Shaping a minibinder against a bacterial ThiS family protein

A phenylalanine on a strand, just ahead of a glycine and a short stretch of helix, is the landmark of this site on a bacterial ThiS family protein. Other hydrophobic side chains line the site, with polar ones among them.

The target sequence: MLGRNERMVVNVRLFGILAILAGERMVAFEMESGATLGDVITGLGKRFGREFVDRIFRIPGEMHSYCQVFVNDAQVNDLDVELKCNGSPAEVGIILLMASEGG

The starting binder, a 91-residue minibinder: MSKSFAEELRRERQAKKMAIKYIKKVLKAKSKEEVNKIMIDLFKEMLKREITEKEMKYFNDFAIAYVDYKDNNESVDKFKKKASKYLKKLQ

Computed backbone of the complex, before any changes:
Amino acid sequence: MLGRNERMVVNVRLFGILAILAGERMVAFEMESGATLGDVITGLGKRFGREFVDRIFRIPGEMHSYCQVFVNDAQVNDLDVELKCNGSPAEVGIILLMASEGG
Amino acid sequence: MSKSFAEELRRERQAKKMAIKYIKKVLKAKSKEEVNKIMIDLFKEMLKREITEKEMKYFNDFAIAYVDYKDNNESVDKFKKKASKYLKKLQ
């Protein structure tokens, strides 16, 4: 598509083991308008490494059911969801639940 | 004893109370829609409160039971039985 250069800020809140792996609880990205949840997770992987991303996915392209993701207060399980900002940053919250043993 | 230690104990006690509160709300729920709203509210409050890894232990198993309940299309009553067991462990 032509000429769409708008940038948006995405704030990501990480909880539990994800925050430990990242060494941070809050991460901000500047992304192009139209960015998806998948784009955010790709950015997290580039920033924090493969071990971080491997905790989010059960298999490539499929998030683990124990990974609870919220976009602007709505629970989301689809990587293709487009992030919307409405005059303020898009908010992404990621909670990874930990199976006790053997999942 | 430092203020940091006392504050950590206070937060942990508050996280436990929060877990108990939401489990009790689930036990009063009568429909899948009510359960889902309660659990979504719990996750949102965990995000807002910035629950730590130490505090996560009070929510984790209950939250996993909810995910399993959704994934396996379990009845509300079956999930409530699990919730009741977790409440006993916390009290």

Every structure and every effect on binding described here comes from computation, not experiment.

At the start, the binder's second helix lays F43, M46 and L47 on a patch formed by target F15, Q68, F70, G93 and I95. A loop leads into its third helix, which meets target I20, S65, Y66, Q75 and L97 to A99. Each trial makes replacements in the baseline, the best binder so far.

Trial 1 changes K to N at position 44, L to A at 47 and K to I at 70, and I'd call it a heavy loser for predicted binding. No reliable pose emerges. Alanine is probably too small to cover target F15, F70, G93 and I95 as leucine does. Isoleucine also cannot keep the lysine's hydrogen bond to target Q75, so the blame is hard to assign.

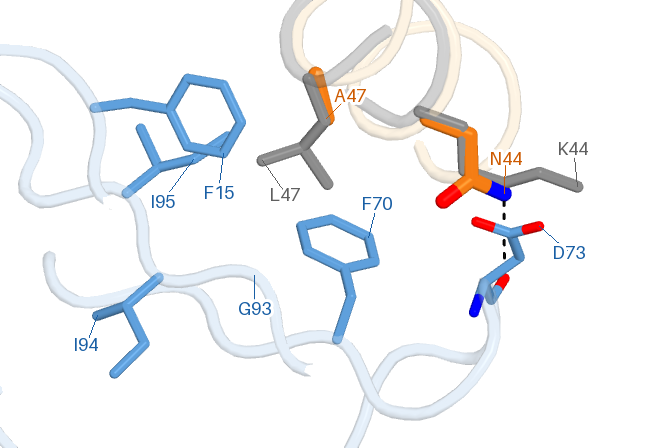
L to A at position 47 and K to N at 44 near target F15, F70, D73 and I95, with old side chains gray, new ones orange and target residues blue. Here and below, any dashes link polar atoms that lie close in one sampled model; only those that persist from model to model count as bonds in the text.

In trial 2, the variant with E to Q at position 50, I to V at 64 and V to G at 67 loses much of its predicted affinity. Its placement is uncertain. Glycine removes the side chain resting on target S65 and Y66 and tends to loosen a helix, making it a plausible culprit.

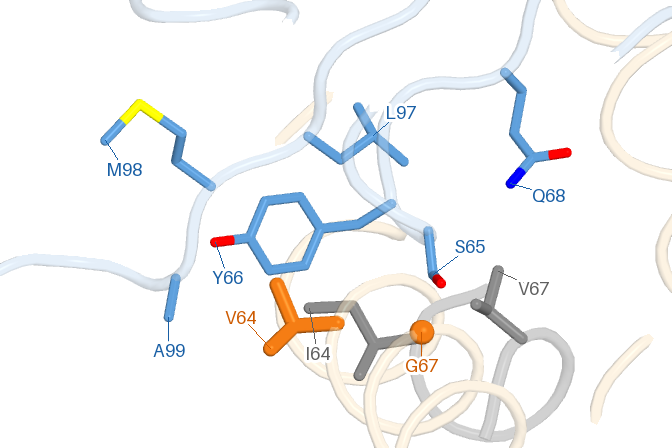
I to V at position 64 and V to G at 67 beside target S65, Y66 and L97.

Incorporating N to R at position 60 and I to V at 64, in trial 3, is expected to reduce affinity. Binder N60 hydrogen bonds to the backbone of target M98. A long, charged arginine may fit there poorly, though the model offers no dependable pose to check.

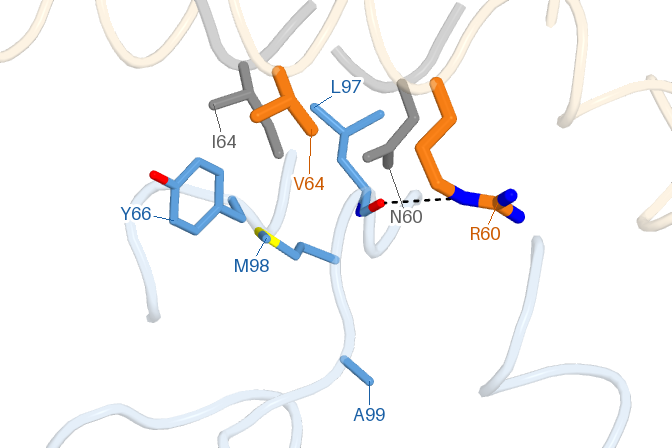
N to R at position 60 and I to V at 64 near target Y66, L97 and M98.

If the binder undergoes E to W at position 50, I to L at 51 and A to V at 63, as in trial 4, its complex is predicted to form far less readily. The two loop positions lie by target F15, and position 63 against target L97. Branched valine suits a helix less well than alanine, but without a trustworthy structure no replacement can be singled out.

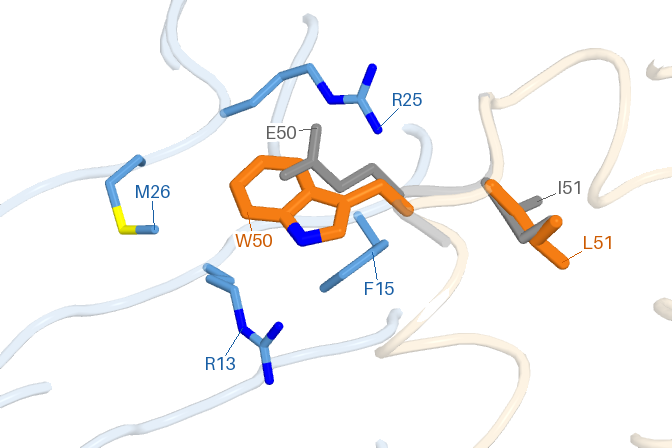
E to W at position 50 and I to L at 51 near target R13, F15 and R25.

Trial 5 pairs K to N at position 44 with K to L at 70, which I'd call a big loser in the prediction. Docking becomes uncertain even with binder L47 intact. The lysines evidently matter, one or both: the first lies along target F70 and D73, and the second bonds to target Q75.

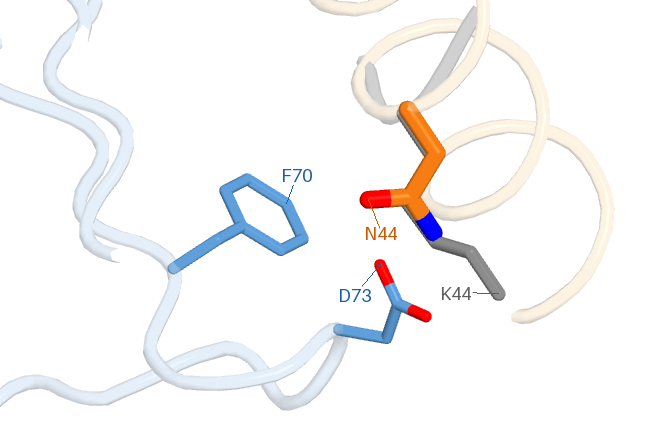
K to N at position 44, laid onto the baseline's pose, with target F70 and D73.

The trial 6 variant, with L to F at position 47, N to G at 60 and D to I at 68, loses computed affinity sharply and finds no convincing pose. Phenylalanine may crowd the leucine's pocket, while the other replacements remove side chains that hydrogen bond to target M98 and Y66.

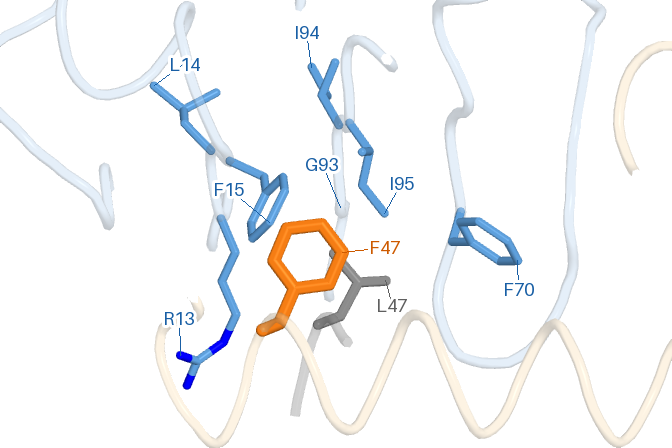
L to F at position 47 among target F15, F70, G93 and I95.

Incorporating D to N at position 61 and D to T at 71, in trial 7, should reduce affinity, by the model's account. Position 61 only grazes target S100 either way, but threonine drops the aspartate's hydrogen bond to target S65. Binder K70 also lets go of target Q75. A new salt bridge from binder E50 to target R13 apparently cannot compensate.

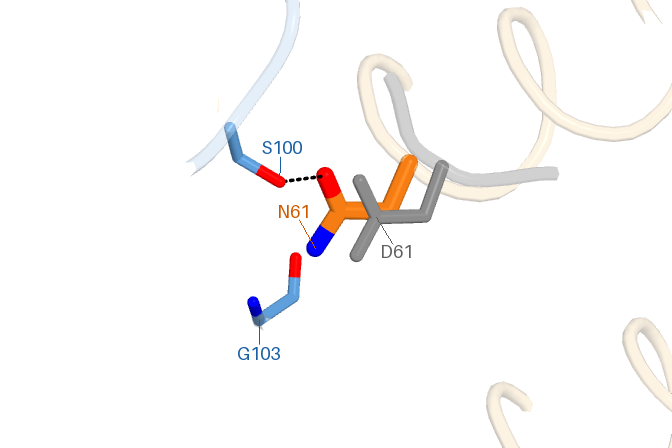
D to N at position 61 near target S100 and G103.

If the binder undergoes trial 8's F to L at position 5 and N to K at 60, the modelled complex forms less readily. Its geometry is unresolved. Binder F5 has no lasting target contact, so suspicion falls on a second positive charge tried beside target M98, though an effect on the binder's fold remains possible.

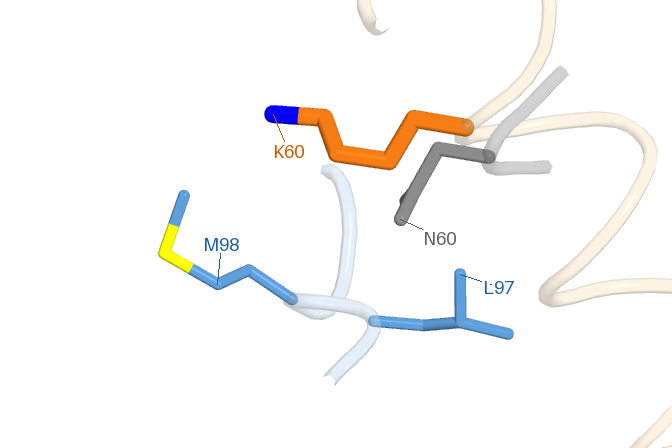
N to K at position 60 beside target L97 and M98.

Trial 9 makes M to L at position 56 and I to V at 64, and I'd call it about neutral for predicted binding. Position 56 stays marginal, while valine keeps target Y66 and L97 and gives up A99. This tolerance suggests that the valine's companions drove the losses in trials 2 and 3. The starting design remains the baseline.

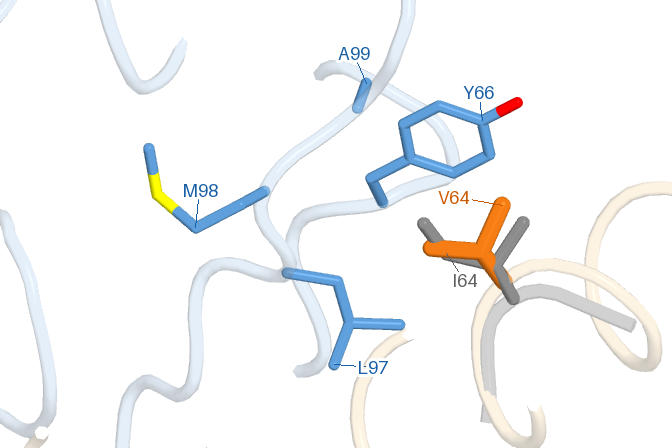
I to V at position 64 with target Y66, L97 and A99.

In trial 10, the variant with E to Y at position 53 and K to W at 57 gains predicted affinity. Where glutamate meets only target I20, tyrosine spreads over G16, I17, I20 and M98, a largely nonpolar surface suited to a ring. The tryptophan merely brushes target G103, so tyrosine is the likelier contributor. Binder M56 settles on target L97, while binder K70 loses its bond to target Q75. Both replacements enter the baseline.

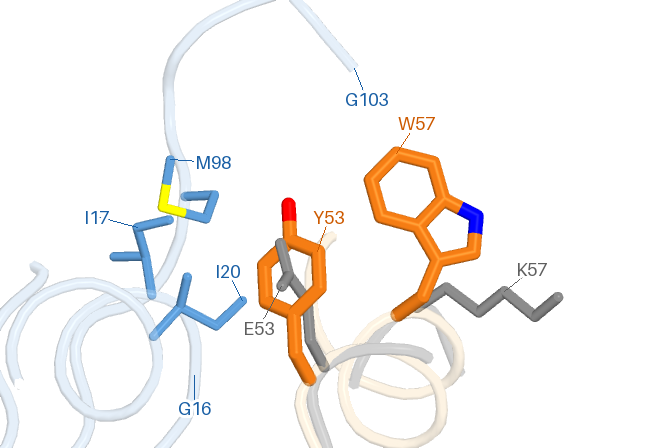
E to Y at position 53 and K to W at 57 with target G16, I17, I20, M98 and G103.

Incorporating L to I at position 47 and E to P at 50, in trial 11, is predicted to reduce affinity greatly. Isoleucine loses touch with target F15. Proline rests on target R25 but cannot make the salt bridges that glutamate now forms with R13 and R25. Binder Y53 and M56 also slip off target I17 and L97, respectively, hinting at a wider shift.

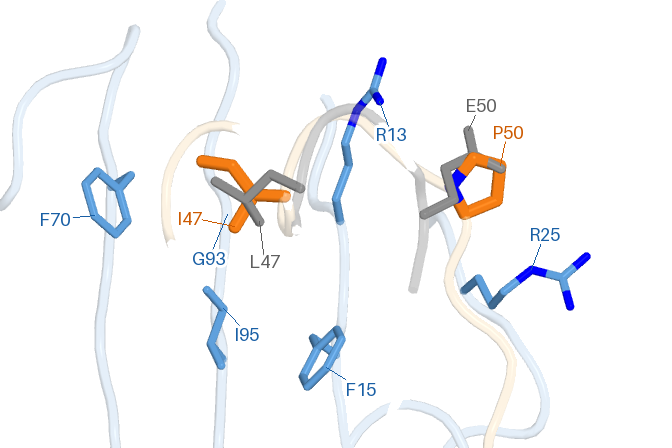
L to I at position 47 and E to P at 50 near target R13, F15 and R25.

If the binder undergoes I to L at position 40, A to M at 63 and K to R at 70, in trial 12, its complex is expected to form less readily. Methionine adds no partner beyond target L97, and leucine loses a faint touch on target F70. Arginine gains a hydrogen bond to target Q68, but binder K44 leaves target F70 and binder D71 releases target S65, probably a poor trade.

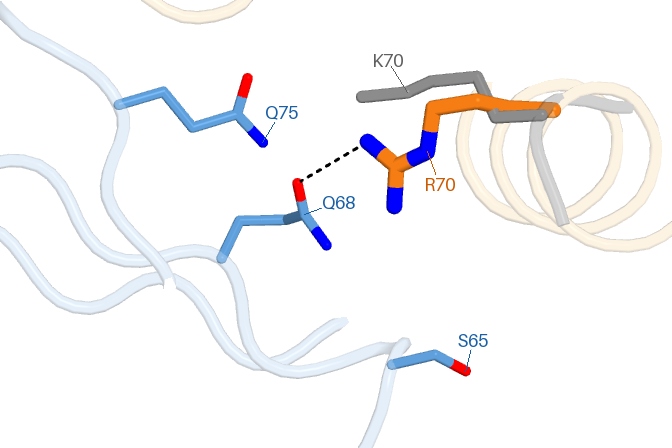
K to R at position 70 near target S65, Q68 and Q75.

Trial 13 brings F to Y at position 43, L to F at 47 and M to F at 56, a set I'd call a severe loser for modelled binding. No credible pose remains. All three positions touch target I95, so enlarging them together may overfill the patch.

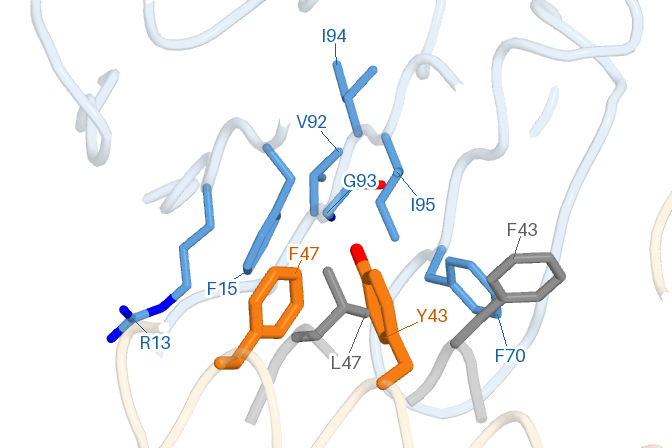
F to Y at position 43 and L to F at 47 near target F15, F70 and I95.

The trial 14 variant, with K to A at position 44, M to L at 46 and A to K at 63, loses a great deal of predicted affinity. It cannot be placed with confidence. Shortening the side chain on target F70, reshaping the one on I95 and putting a charge against L97 could each contribute.

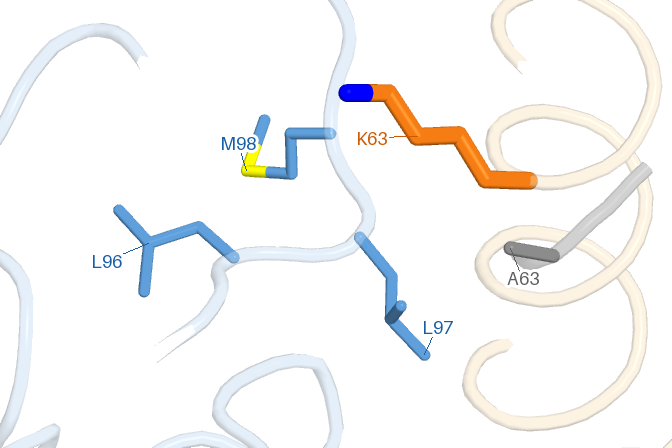
A to K at position 63 beside target L96, L97 and M98.

Incorporating L to M at position 47, E to W at 50 and N to W at 60, in trial 15, is computed to boost affinity. Flexible methionine keeps all of leucine's partners and adds a backbone hydrogen bond to target R13. Tryptophan at 50 trades salt bridges for packing on target R13, R25 and M26, plus a backbone hydrogen bond to R25. Arginines offer flat faces that suit aromatic rings. Tryptophan at 60 gives up the hydrogen bond to target M98 but covers L97 and M98. All three join the baseline, and credit is shared. Binder W50 also appears in trial 4, so its surroundings seem to matter.

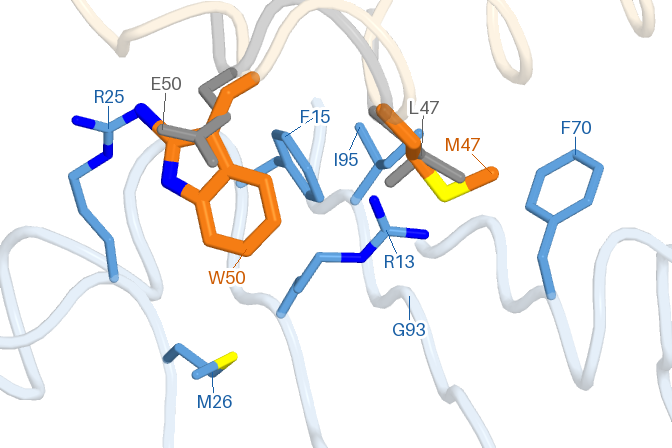
L to M at position 47 and E to W at 50 with target R13, F15, R25, M26 and F70.

If the binder undergoes I to F at position 51, A to V at 63 and D to L at 71, in trial 16, the predicted complex forms much less readily. Leucine cannot hydrogen bond to target S65, and valine at 63 again accompanies an uncertain pose. The larger ring by target F15 may also interfere.

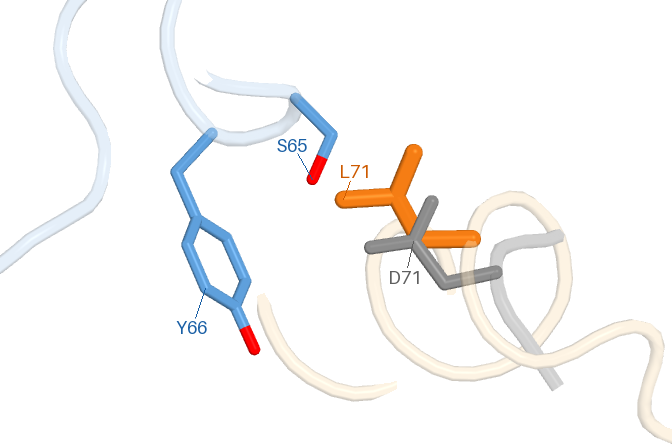
D to L at position 71, laid onto the baseline's pose, with target S65 and Y66.

Trial 17 changes W to L at position 57, A to N at 63 and Y to I at 86, and I'd call it a winner for predicted binding. Asparagine keeps alanine's contact with target L97 and adds a hydrogen bond to its backbone. Positions 57 and 86 hold no lasting contact, so this bond is the most direct explanation, though indirect effects are possible. Packing shifts too: binder I51 gains target F15, binder M46 yields target I95 to binder M56, and binder I64 moves from target Y66 to M98. All three replacements are carried forward.

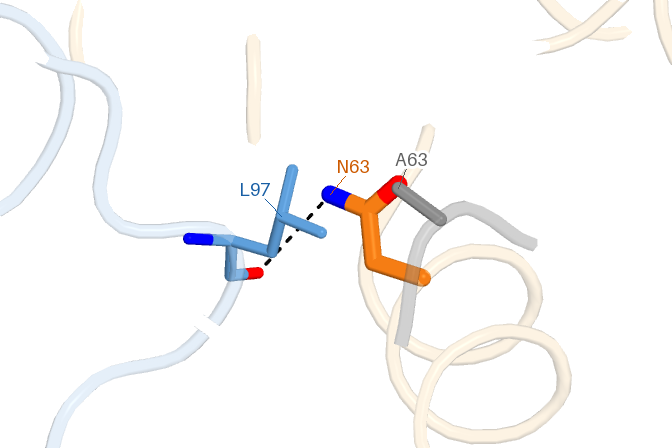
A to N at position 63 beside target L97.

In trial 18, the variant with F to L at position 43, K to A at 44 and I to E at 51 loses predicted affinity by a wide margin. No reliable pose survives. It shrinks both side chains on target F70 and sets a charge by target F15, plausibly weakening the hydrophobic center from two sides.

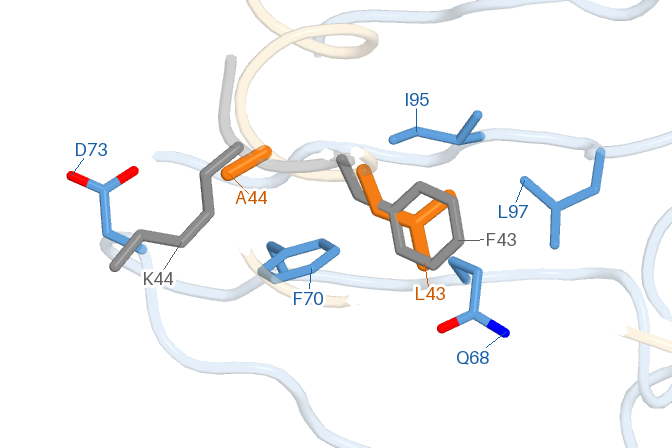
F to L at position 43 and K to A at 44, laid onto the baseline's pose, with target Q68, F70, I95 and L97.

The best design is the trial 17 binder, with a confidently modelled interface and far better predicted binding than the start.

Its sequence: MSKSFAEELRRERQAKKMAIKYIKKVLKAKSKEEVNKIMIDLFKEMMKRWITYKEMLYFWDFNIAYVDYKDNNESVDKFKKKASKILKKLQ

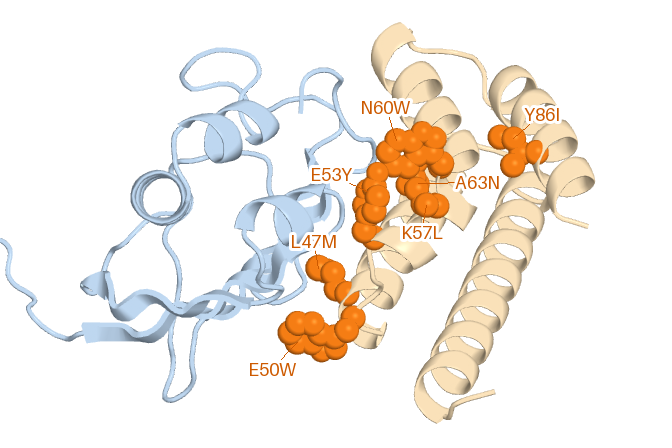
The final complex, with the target pale blue, the binder pale orange and side chains that differ from the start as orange spheres.

For this target, the predictions favor close hydrophobic cover of F15, F70, G93 and I95, supplied by binder F43 and M47 and flanked by I40, K44, I51 and M56. Around that center they favor aromatic rings: binder W50 on target R13, R25 and M26, binder Y53 on target G16, I17 and I20, and binder W60 on target M98 and A99. They favor modest nonpolar side chains at binder positions 64 and 67, and short polar ones at 63 and 71, bonding to the backbone of target L97 and to target S65.

They disfavor shortening binder K44, placing alanine, isoleucine or phenylalanine at 47, adding positive charge at 60 or 63, using valine at 63, and losing the hydrogen bond at 71. Because every trial combines replacements, these preferences are inferences from groups of changes.